Mutations in a helical minibinder against an ABM domain-containing protein

The starting design is a 94-residue minibinder of three helices, two of which lie against a largely helical surface of its target, an ABM domain-containing protein from Candidatus Marinimicrobia. All structures and effects on binding described here come from computation, not experiment.

Target sequence: MIESIDEYVIKPEYRARFELTFGPGGAWDHMFSRCEGYRGTTVLRDTETPERFLVVNLWDSVEHRDKALKKHEEALSHVRTDLNAWTESEMYQGVFTVLVKAIVRPRHFGRQSSKERRY

Starting design: MDKEVSKLFAEFIMKQNNLITNLYENGFNELGESARKDIEKVLKLFWKYEDKAEESKDPKEQKEAKKKMREKIKALDKLRKKYEKEAKKVAKKQ

A model of the two together, with the target as the first chain:
């Protein structure tokens, strides 16, 4: 499982469009929601710097991501053109292997599963 | 996806995004929600036929599914234009 992380600083007048694009029913959702190995998108806004965003995409593998990007390369070209116009700066891009997720649980939950670490 | 459908989908996807964003930004939330729901209904049909075109082993079924995909992407374009017209009408009344 991999995560891609893209950092954006979005011009004030385009923030609603940016959020819609990556939200339910937006262009990004419509491109990838039917693609094999796509697991979703999380859009994060910096709590102290409201113009700064991270777009985090979750995929089953690099191969699934690459296939989906290729399938929708023309639509992605249109999305990238608009993102470039909306962005004051694009700062970081990276693709990462997910190694571990340590989730804080309510104190009365125990970790009890013979198959637990696959999810 | 054949080249014509891919091009039409790519052109549609950002145009509908811009339409819906503009409706919300101008305070026409109900019209924006209506557009989103109507578009989603037709997109579900488009994806259904895409699945059939990709999964079927019968050439006649594949050809019919691809024909239906072209019909649905053209219907999406018409639906977007319909809502752009309605957006202009409500903007004039403001």
């Amino acid at each position: 499982m991999i995560e891609s992380i893209d950092e954006y600083v979005i011009k004030p007048e385009y923030r609603a469009r940016f959020e819609l694009t990556f939200g339910p029913g937006g262009a990004w959702d419509h491109m990838f929601s039917r693609c094999e190995g796509y697991r979703g998108t999380t859009v994060l806004r910096d709590t102290e710097t409201p113009e700064r965003f991270l777009v985090v995409n979750l995929w089953d593998s690099v191969e699934h991501r690459d296939k989906a990007l290729k399938k929708h390369e023309e639509a992605l070209s249109h999305v990238r053109t608009d993102l470039n116009a909306w962005t004051e700066s694009e700062m970081y891009q990276g693709v990462f292997t997910v190694l571990v997720k340590a989730i804080v649980r309510p104190r009365h939950f125990g970790r009890q599963s013979s198959k637990e670490r696959r999810y | 996806m054949d080249k014509e459908v891919s091009k039409l989908f790519a052109e549609f996807i950002m145009k509908q995004n811009n339409l819906i964003t503009n409706l919300y930004e101008n305070g026409f939330n109900e019209l924006g929600e209506s557009a989103r729901k109507d578009i989603e209904k037709v997109l579900k049909l488009f994806w259904k036929y895409e699945d059939k075109a990709e999964e079927s082993k019968d050439p006649k079924e594949q050809k019919e599914a691809k024909k239906k995909m072209r019909e649905k992407i053209k219907a999406l374009d018409k639906l977007r234009k319909k809502y752009e017209k309605e957006a202009k009408k409500v903007a004039k009344k403001q």

Along binder helix 1, Phe9, Ala10, Ile13 and Met14 form a nonpolar strip facing target Ala27, His30, Met31 and the stretch from His72 to Trp86. Binder Asn17 hydrogen-bonds to target Thr21 and the backbone of Ala27, and the far end of the helix meets target Arg17 and Leu20. On helix 2, Trp47 lies against target His30 and Arg34, while binder Asp51 pairs with that arginine and Glu50 and Glu54 pair with target Lys71. Mutated residues always belong to the binder.

The first mutant has phenylalanine in place of Thr21, which rests against target Arg17. The modelled interface improves. The ring keeps that contact and reaches target Ala16, although binder Glu25 loses its salt bridge to the arginine. Covering more nonpolar surface probably outweighs an exposed charge pair. This mutant becomes the working design.

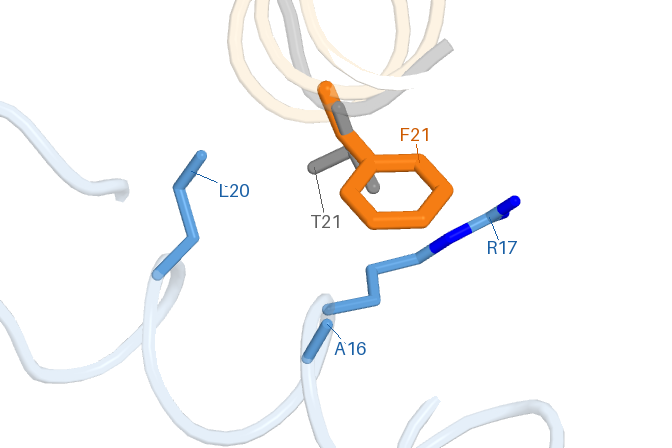
Phenylalanine in place of Thr21 near target Ala16, Arg17 and Leu20, with the old side chain gray, the new one orange and target residues blue. In every panel, a dashed line is a polar contact in that particular model; the discussion ignores those that don't recur across predictions.

Next comes tyrosine in place of Trp47, whose rings lie against target His30 and Arg34. Here the modelled interface deteriorates, and tryptophan stays. Tyrosine still meets the arginine but trades packing against the histidine for a hydrogen bond to its backbone, apparently a poor substitute for the broad indole surface.

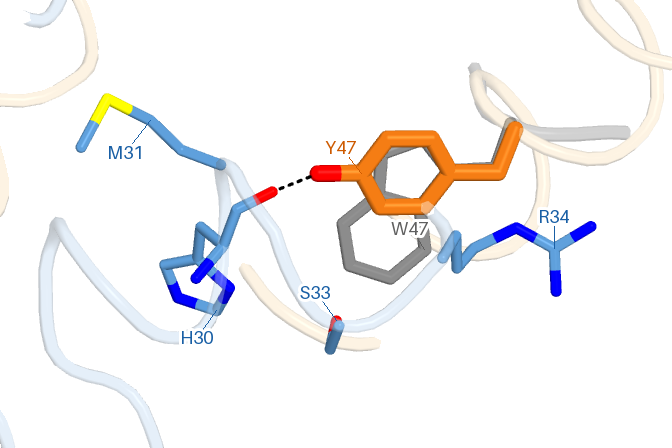
Tyrosine in place of Trp47, beside target His30, Met31, Ser33 and Arg34.

The same tyrosine is then combined with lysine in place of Ser6 and serine in place of Met14. Ser6 only grazes target Glu74, whereas Met14 spans target His78, Val79, Asp82 and Trp86. The modelled interface deteriorates sharply. Lys6 forms a salt bridge with target Glu73, but Ser14 retains only target His78, Tyr47 behaves as before, and binder Asn17 loses its packing against target Thr21. Thinner packing on both helices is a plausible cause, though the two added mutations cannot be separated.

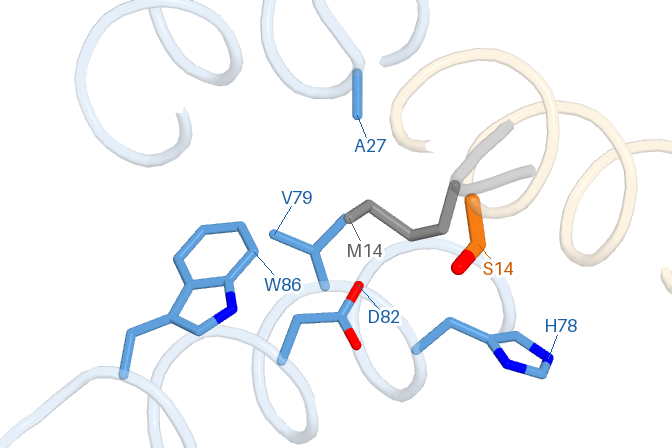
Serine in place of Met14, with target His78, Val79, Asp82 and Trp86.

A related mutant again has lysine in place of Ser6 and tyrosine in place of Trp47, now with alanine in place of Val90, a helix 3 residue with no lasting target contact. Again the modelled interface deteriorates greatly. Lys6 merely brushes target Lys71, Tyr47 repeats its backbone bond, Ala90 stays off the interface, and binder Gln16 gains a hydrogen bond to the backbone of target Gly25. These contacts do not explain why the loss exceeds that from tyrosine alone.

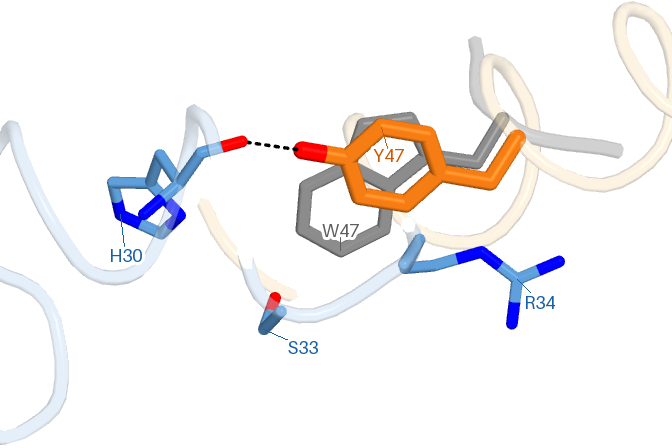
Tyrosine in place of Trp47, with target His30, Ser33 and Arg34.

Leucine in place of Asn18 changes a residue in light contact with target Arg17 and Asp82. The modelled interface deteriorates. Leucine only skims the arginine, while binder Met14 loses target Asp82 and Trp86 and binder Asn17 loses packing against target Thr21. A branched nonpolar group may suit this charged spot poorly and unsettle its neighbours.

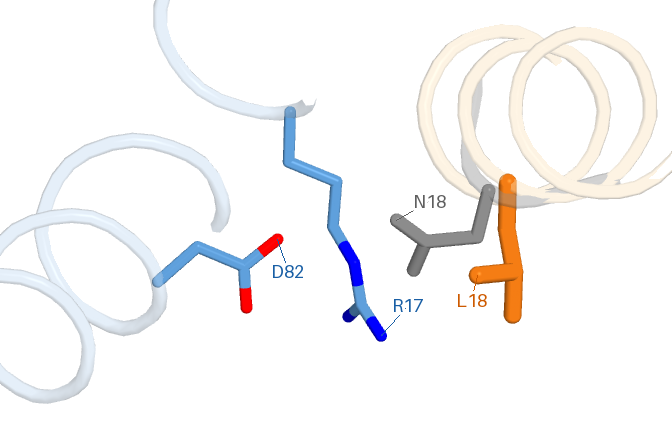
Leucine in place of Asn18, near target Arg17 and Asp82.

The following mutant has alanine in place of Phe12, lysine in place of Arg36 and leucine in place of Ile73. None of the original residues contacts the target consistently. The modelled interface improves, and all three mutations join Phe21 in the working design. Of the new residues, only Lys36 reaches the target, grazing its Pro24. Binder Ile20 gains packing against target Leu20, while binder Lys7, Ile13 and Met14 lose target Glu74, His30 and Asp82, respectively. The helices may settle differently, but the contacts give no clear reason for the gain, and no single mutation can be credited.

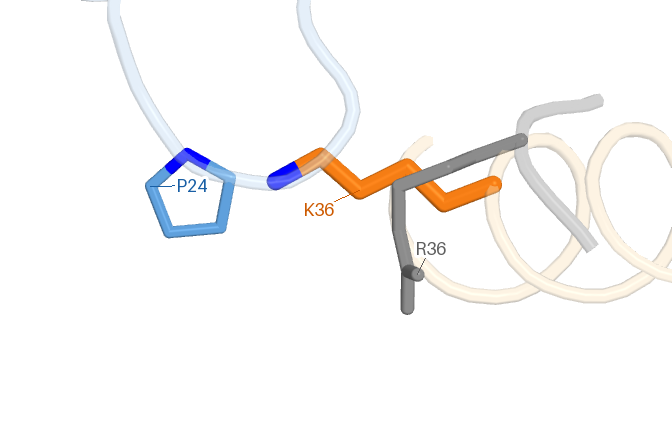
Lysine in place of Arg36, near target Pro24.

On this new background, tyrosine is tested alone in place of Trp47, which still lies against target His30 and Arg34. Once more the modelled interface deteriorates. The same exchange of histidine packing for a backbone hydrogen bond appears, strengthening the inference that this site prefers the larger ring system.

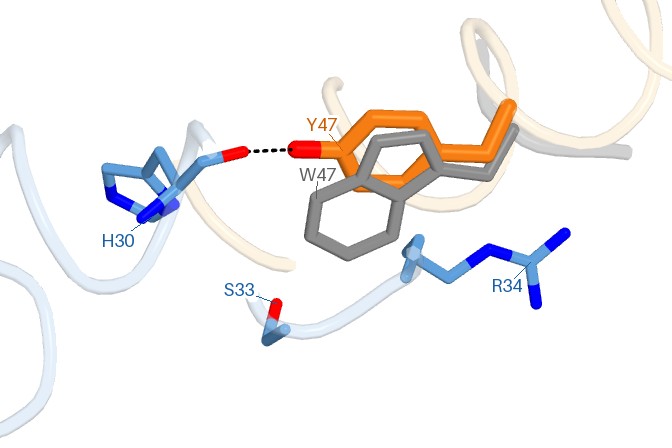
Tyrosine in place of Trp47, alongside target His30, Ser33 and Arg34.

Serine is also tested alone in place of Met14, which now sits against target His78 and Val79. The result is a deterioration of the modelled interface. Serine scarcely reaches the histidine and loses the valine, suggesting that a short polar side chain leaves this patch uncovered.

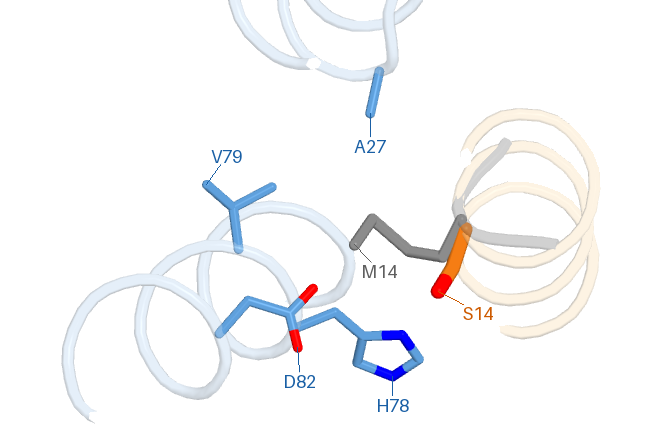
Serine in place of Met14, with target Ala27, His78, Val79 and Asp82.

Another mutant has valine in place of Phe21, histidine in place of Trp47 and glutamine in place of Glu50. On the target, Phe21 covers Ala16 and Arg17, Trp47 covers His30 and Arg34, and Glu50 pairs with Lys71. The modelled interface deteriorates steeply. Val21 touches target Arg17 and Leu20, and binder Ile20 loses the latter. His47 keeps only target Arg34, and neutral Gln50 cannot form the salt bridge. Binder Ile13 and Asn17 regain packing against target His30 and Thr21, but smaller side chains and a lost charge together probably cost more.

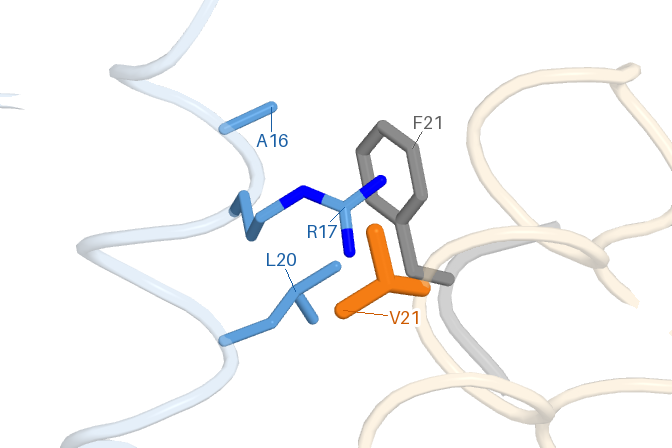
Valine in place of Phe21, beside target Ala16, Arg17 and Leu20.

Glutamate is then put in place of Asn18, which in the working design hydrogen-bonds to target Arg17. The modelled interface is essentially unchanged, and asparagine is retained. A salt bridge replaces the hydrogen bond. Given the earlier leucine result, this position seems to favor a polar partner for the arginine, with no evident benefit from a full charge.

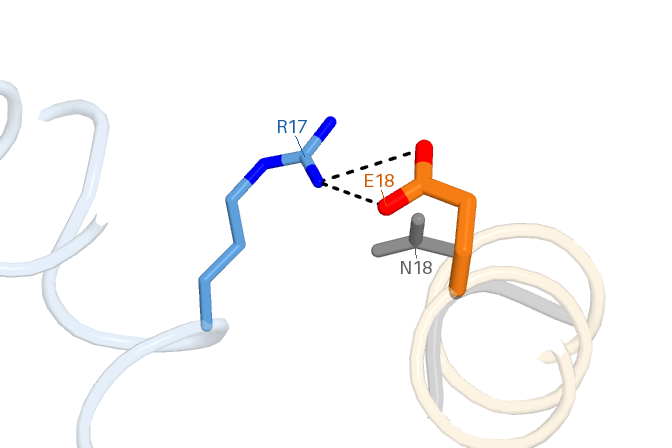
Glutamate in place of Asn18, beside target Arg17.

The next mutant carries tryptophan in place of both Ile13 and Phe21, and glycine in place of Ile39. Ile13 nestles against target Ala27 and Met31, Phe21 covers target Ala16 and Arg17, and Ile39 lightly touches target His30. The modelled interface deteriorates severely, and the binder can no longer be placed reliably. Crowding at position 13 or a helix loosened by glycine could be responsible, but neither is isolated.

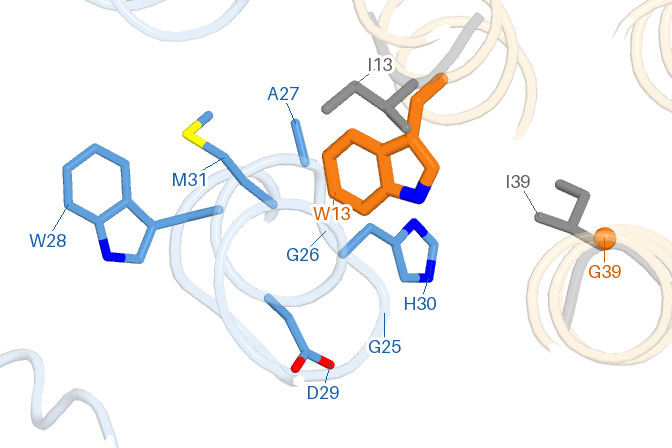
Tryptophan in place of Ile13 and glycine in place of Ile39, laid onto the working design's pose near target Gly25 through Met31.

Lysine in place of Arg70 alters a helix 3 position away from the target. The modelled interface holds about level, and the mutation is not kept. Lysine likewise makes no sustained contact, and it preserves the positive charge, which probably explains the indifference.

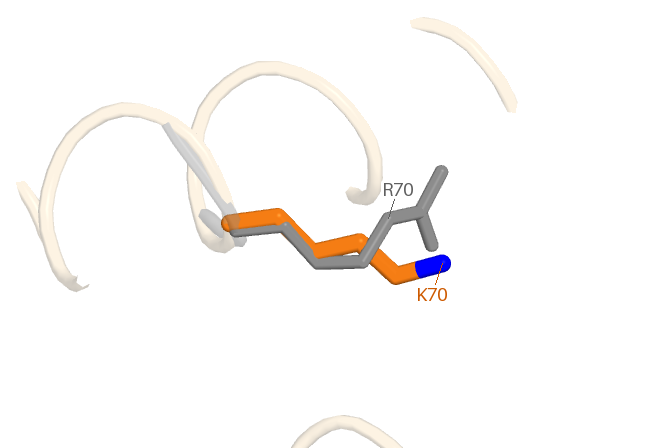
Lysine in place of Arg70, with no target residue close enough to draw.

Tyrosine in place of Ile13 changes only the residue that sits against target Ala27 and Met31. The modelled interface deteriorates drastically, leaving no dependable binding arrangement. This mutation alone is therefore enough to disrupt the predicted complex. The likely reason is that a long, rigid aromatic group cannot fit where the helix approaches the target so closely.

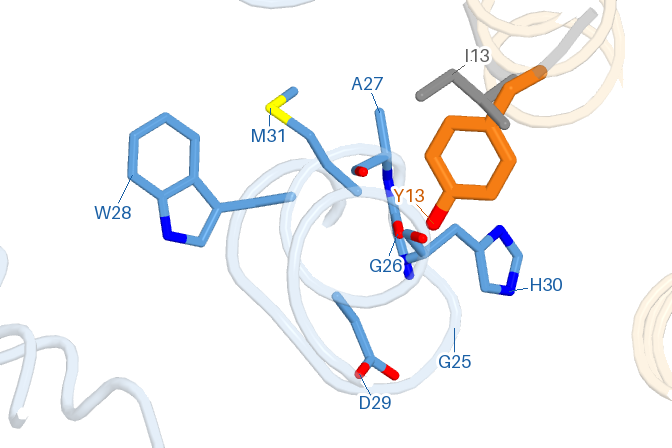
Tyrosine in place of Ile13, overlaid on the working design's pose near target Ala27, Trp28, His30 and Met31.

A further mutant has leucine in place of both Met14 and Glu40, and serine in place of Asp51. Met14 contacts target His78 and Val79, Glu40 hydrogen-bonds to target His30, and Asp51 pairs with target Arg34. Little changes in the quality of the modelled interface, so the working design stands. Leu14 keeps target His78, Leu40 and Ser51 only graze the former partners, and binder Asn17 loses its hold on target Thr21 and Ala27. New contacts may compensate: binder Lys7 and Phe9 meet target Glu74 and Ala75, and binder Gln16 hydrogen-bonds to target His30.

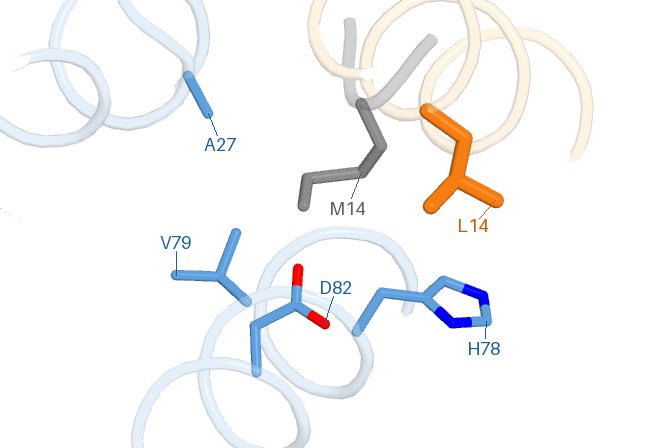
Leucine in place of Met14, with target Ala27, His78, Val79 and Asp82.

Arginine in place of Phe9, tryptophan in place of Ile13 and isoleucine in place of Glu50 come next. Phe9 leans on target His72, Ile13 meets target Ala27 and Met31, and Glu50 pairs with target Lys71. The deterioration of the modelled interface is large, and no trustworthy placement emerges. Bulk at position 13 is again suspect, although a partly buried arginine and the removed salt bridge could contribute.

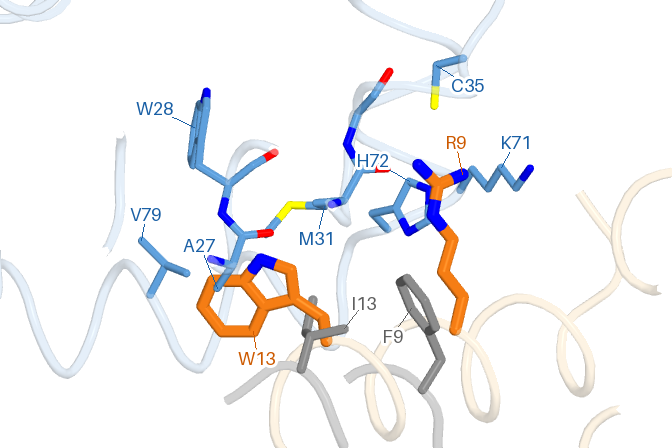
Tryptophan in place of Ile13 and arginine in place of Phe9, laid onto the working design's pose near target Ala27, Met31, Lys71 and His72.

With tryptophan alone in place of Phe9, the neighbour of target His72, the modelled interface deteriorates. Yet the new ring keeps that contact, hydrogen-bonds to the same histidine and reaches target His30. The contacts do not account for the loss, though the larger ring may fit only with strain.

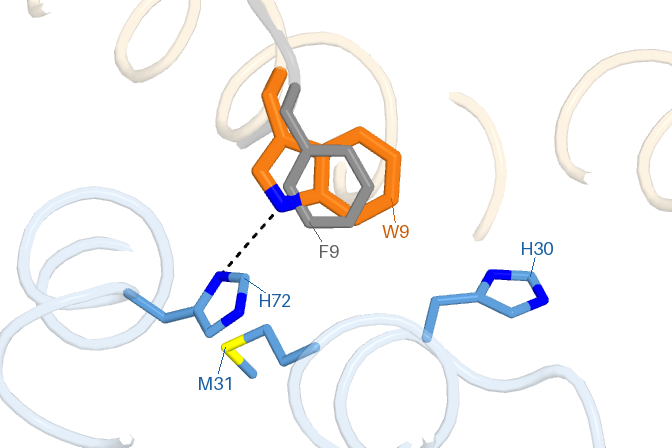
Tryptophan in place of Phe9, among target His30, Met31 and His72.

Another combination puts methionine in place of Phe9, tyrosine in place of Met14 and arginine in place of Trp47. On the target, the first of the original residues touches His72, the second His78 and Val79, and the third His30 and Arg34. The modelled interface deteriorates heavily, and the binder's position becomes too uncertain to assign contacts. Reshaping packing residues on both helices at once probably removes too much of the fit.

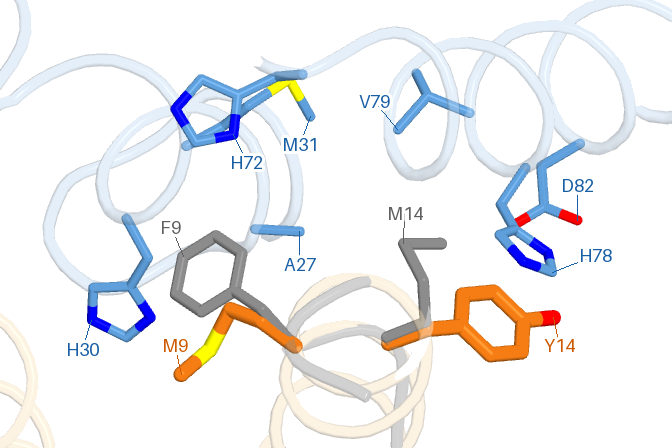
Tyrosine in place of Met14 and methionine in place of Phe9, overlaid on the working design's pose near target Met31, His72, His78 and Val79.

Leucine in place of Ile13 is then joined by tryptophan in place of Phe21 and tyrosine in place of Glu50. The former target partners are Ala27 and Met31 for Ile13, Ala16 and Arg17 for Phe21, and Lys71 for Glu50. The modelled interface deteriorates by a wide margin. Leu13 exchanges target Met31 for His30, Trp21 exchanges target Ala16 for Trp86, and Tyr50 makes only glancing contacts. Binder Met14 loses target Val79 and binder Asn17 loses its hydrogen bonds, while binder Phe9 and Gln16 gain contacts. The pattern suggests that helix 1 shifts to a poorer seat, with no one mutation clearly responsible.

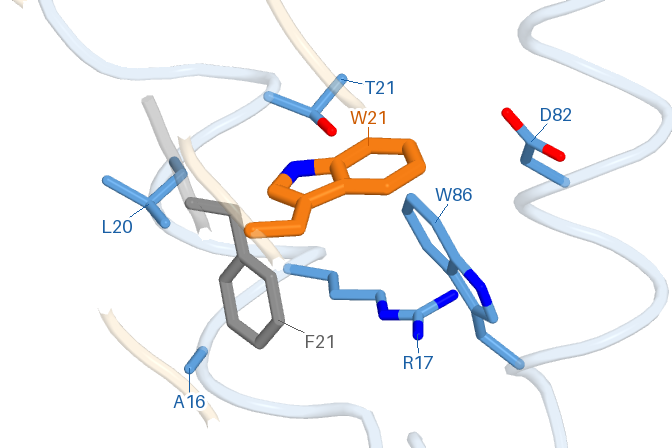
Tryptophan in place of Phe21, near target Ala16, Arg17, Leu20 and Trp86.

The next mutant has tyrosine in place of Ser6, methionine in place of Ala10 and arginine in place of Met14. Ser6 skims target Lys71 and Glu74, Ala10 sits against target Glu74 and Ala75, and Met14 meets target His78 and Val79. The modelled interface deteriorates greatly, and no reliable complex is predicted. Together, the larger side chains may hold helix 1 away from the opposing target helix.

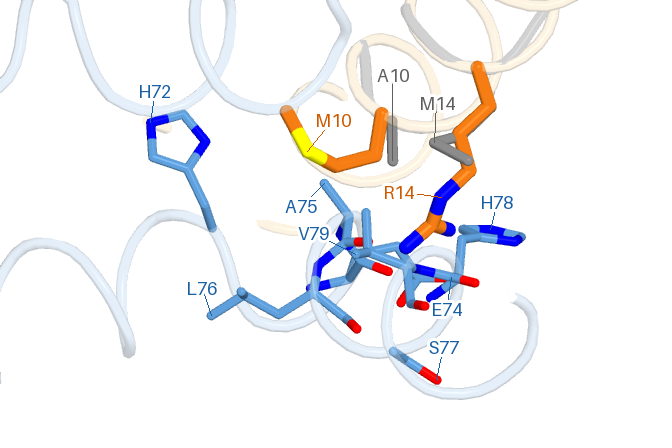
Arginine in place of Met14 and methionine in place of Ala10, laid onto the working design's pose near target Glu74, Ala75, His78 and Val79.

The best design overall carries phenylalanine in place of Thr21, alanine in place of Phe12, lysine in place of Arg36 and leucine in place of Ile73. Its modelled interface is greatly improved over the start and is predicted with confidence.

Final design: MDKEVSKLFAEAIMKQNNLIFNLYENGFNELGESAKKDIEKVLKLFWKYEDKAEESKDPKEQKEAKKKMREKLKALDKLRKKYEKEAKKVAKKQ

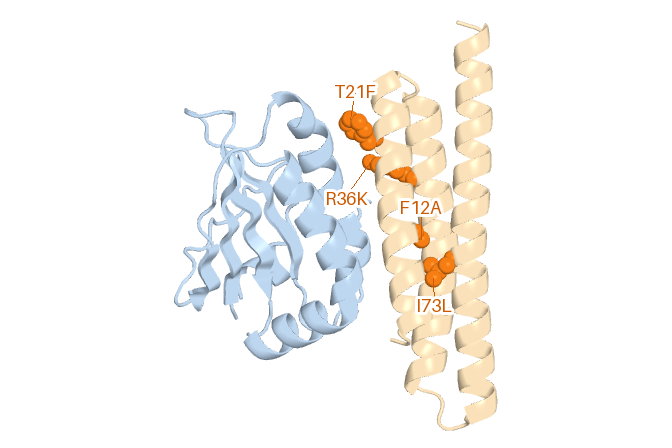
The whole final complex, with the target pale blue, the binder pale orange and side chains that differ from the start as orange spheres.

Against this target, the predictions favor a closely fitted nonpolar strip on binder helix 1: phenylalanine at 9 against target His72, compact isoleucine at 13 against target Ala27 and Met31, a long nonpolar residue at 14 against target His78 and Val79, and phenylalanine at 21 over target Ala16 and Arg17. They also favor a polar residue at 18 facing that arginine and, on helix 2, tryptophan at 47 across target His30 and Arg34. A small residue at 10 and an acidic partner at 50 for target Lys71 seem worth keeping, though that evidence comes only from combined mutations. The predictions argue against aromatic bulk at 13 above all, and against tryptophan at 9, serine at 14, leucine at 18 and a smaller ring at 47, even where the substitute adds a hydrogen bond.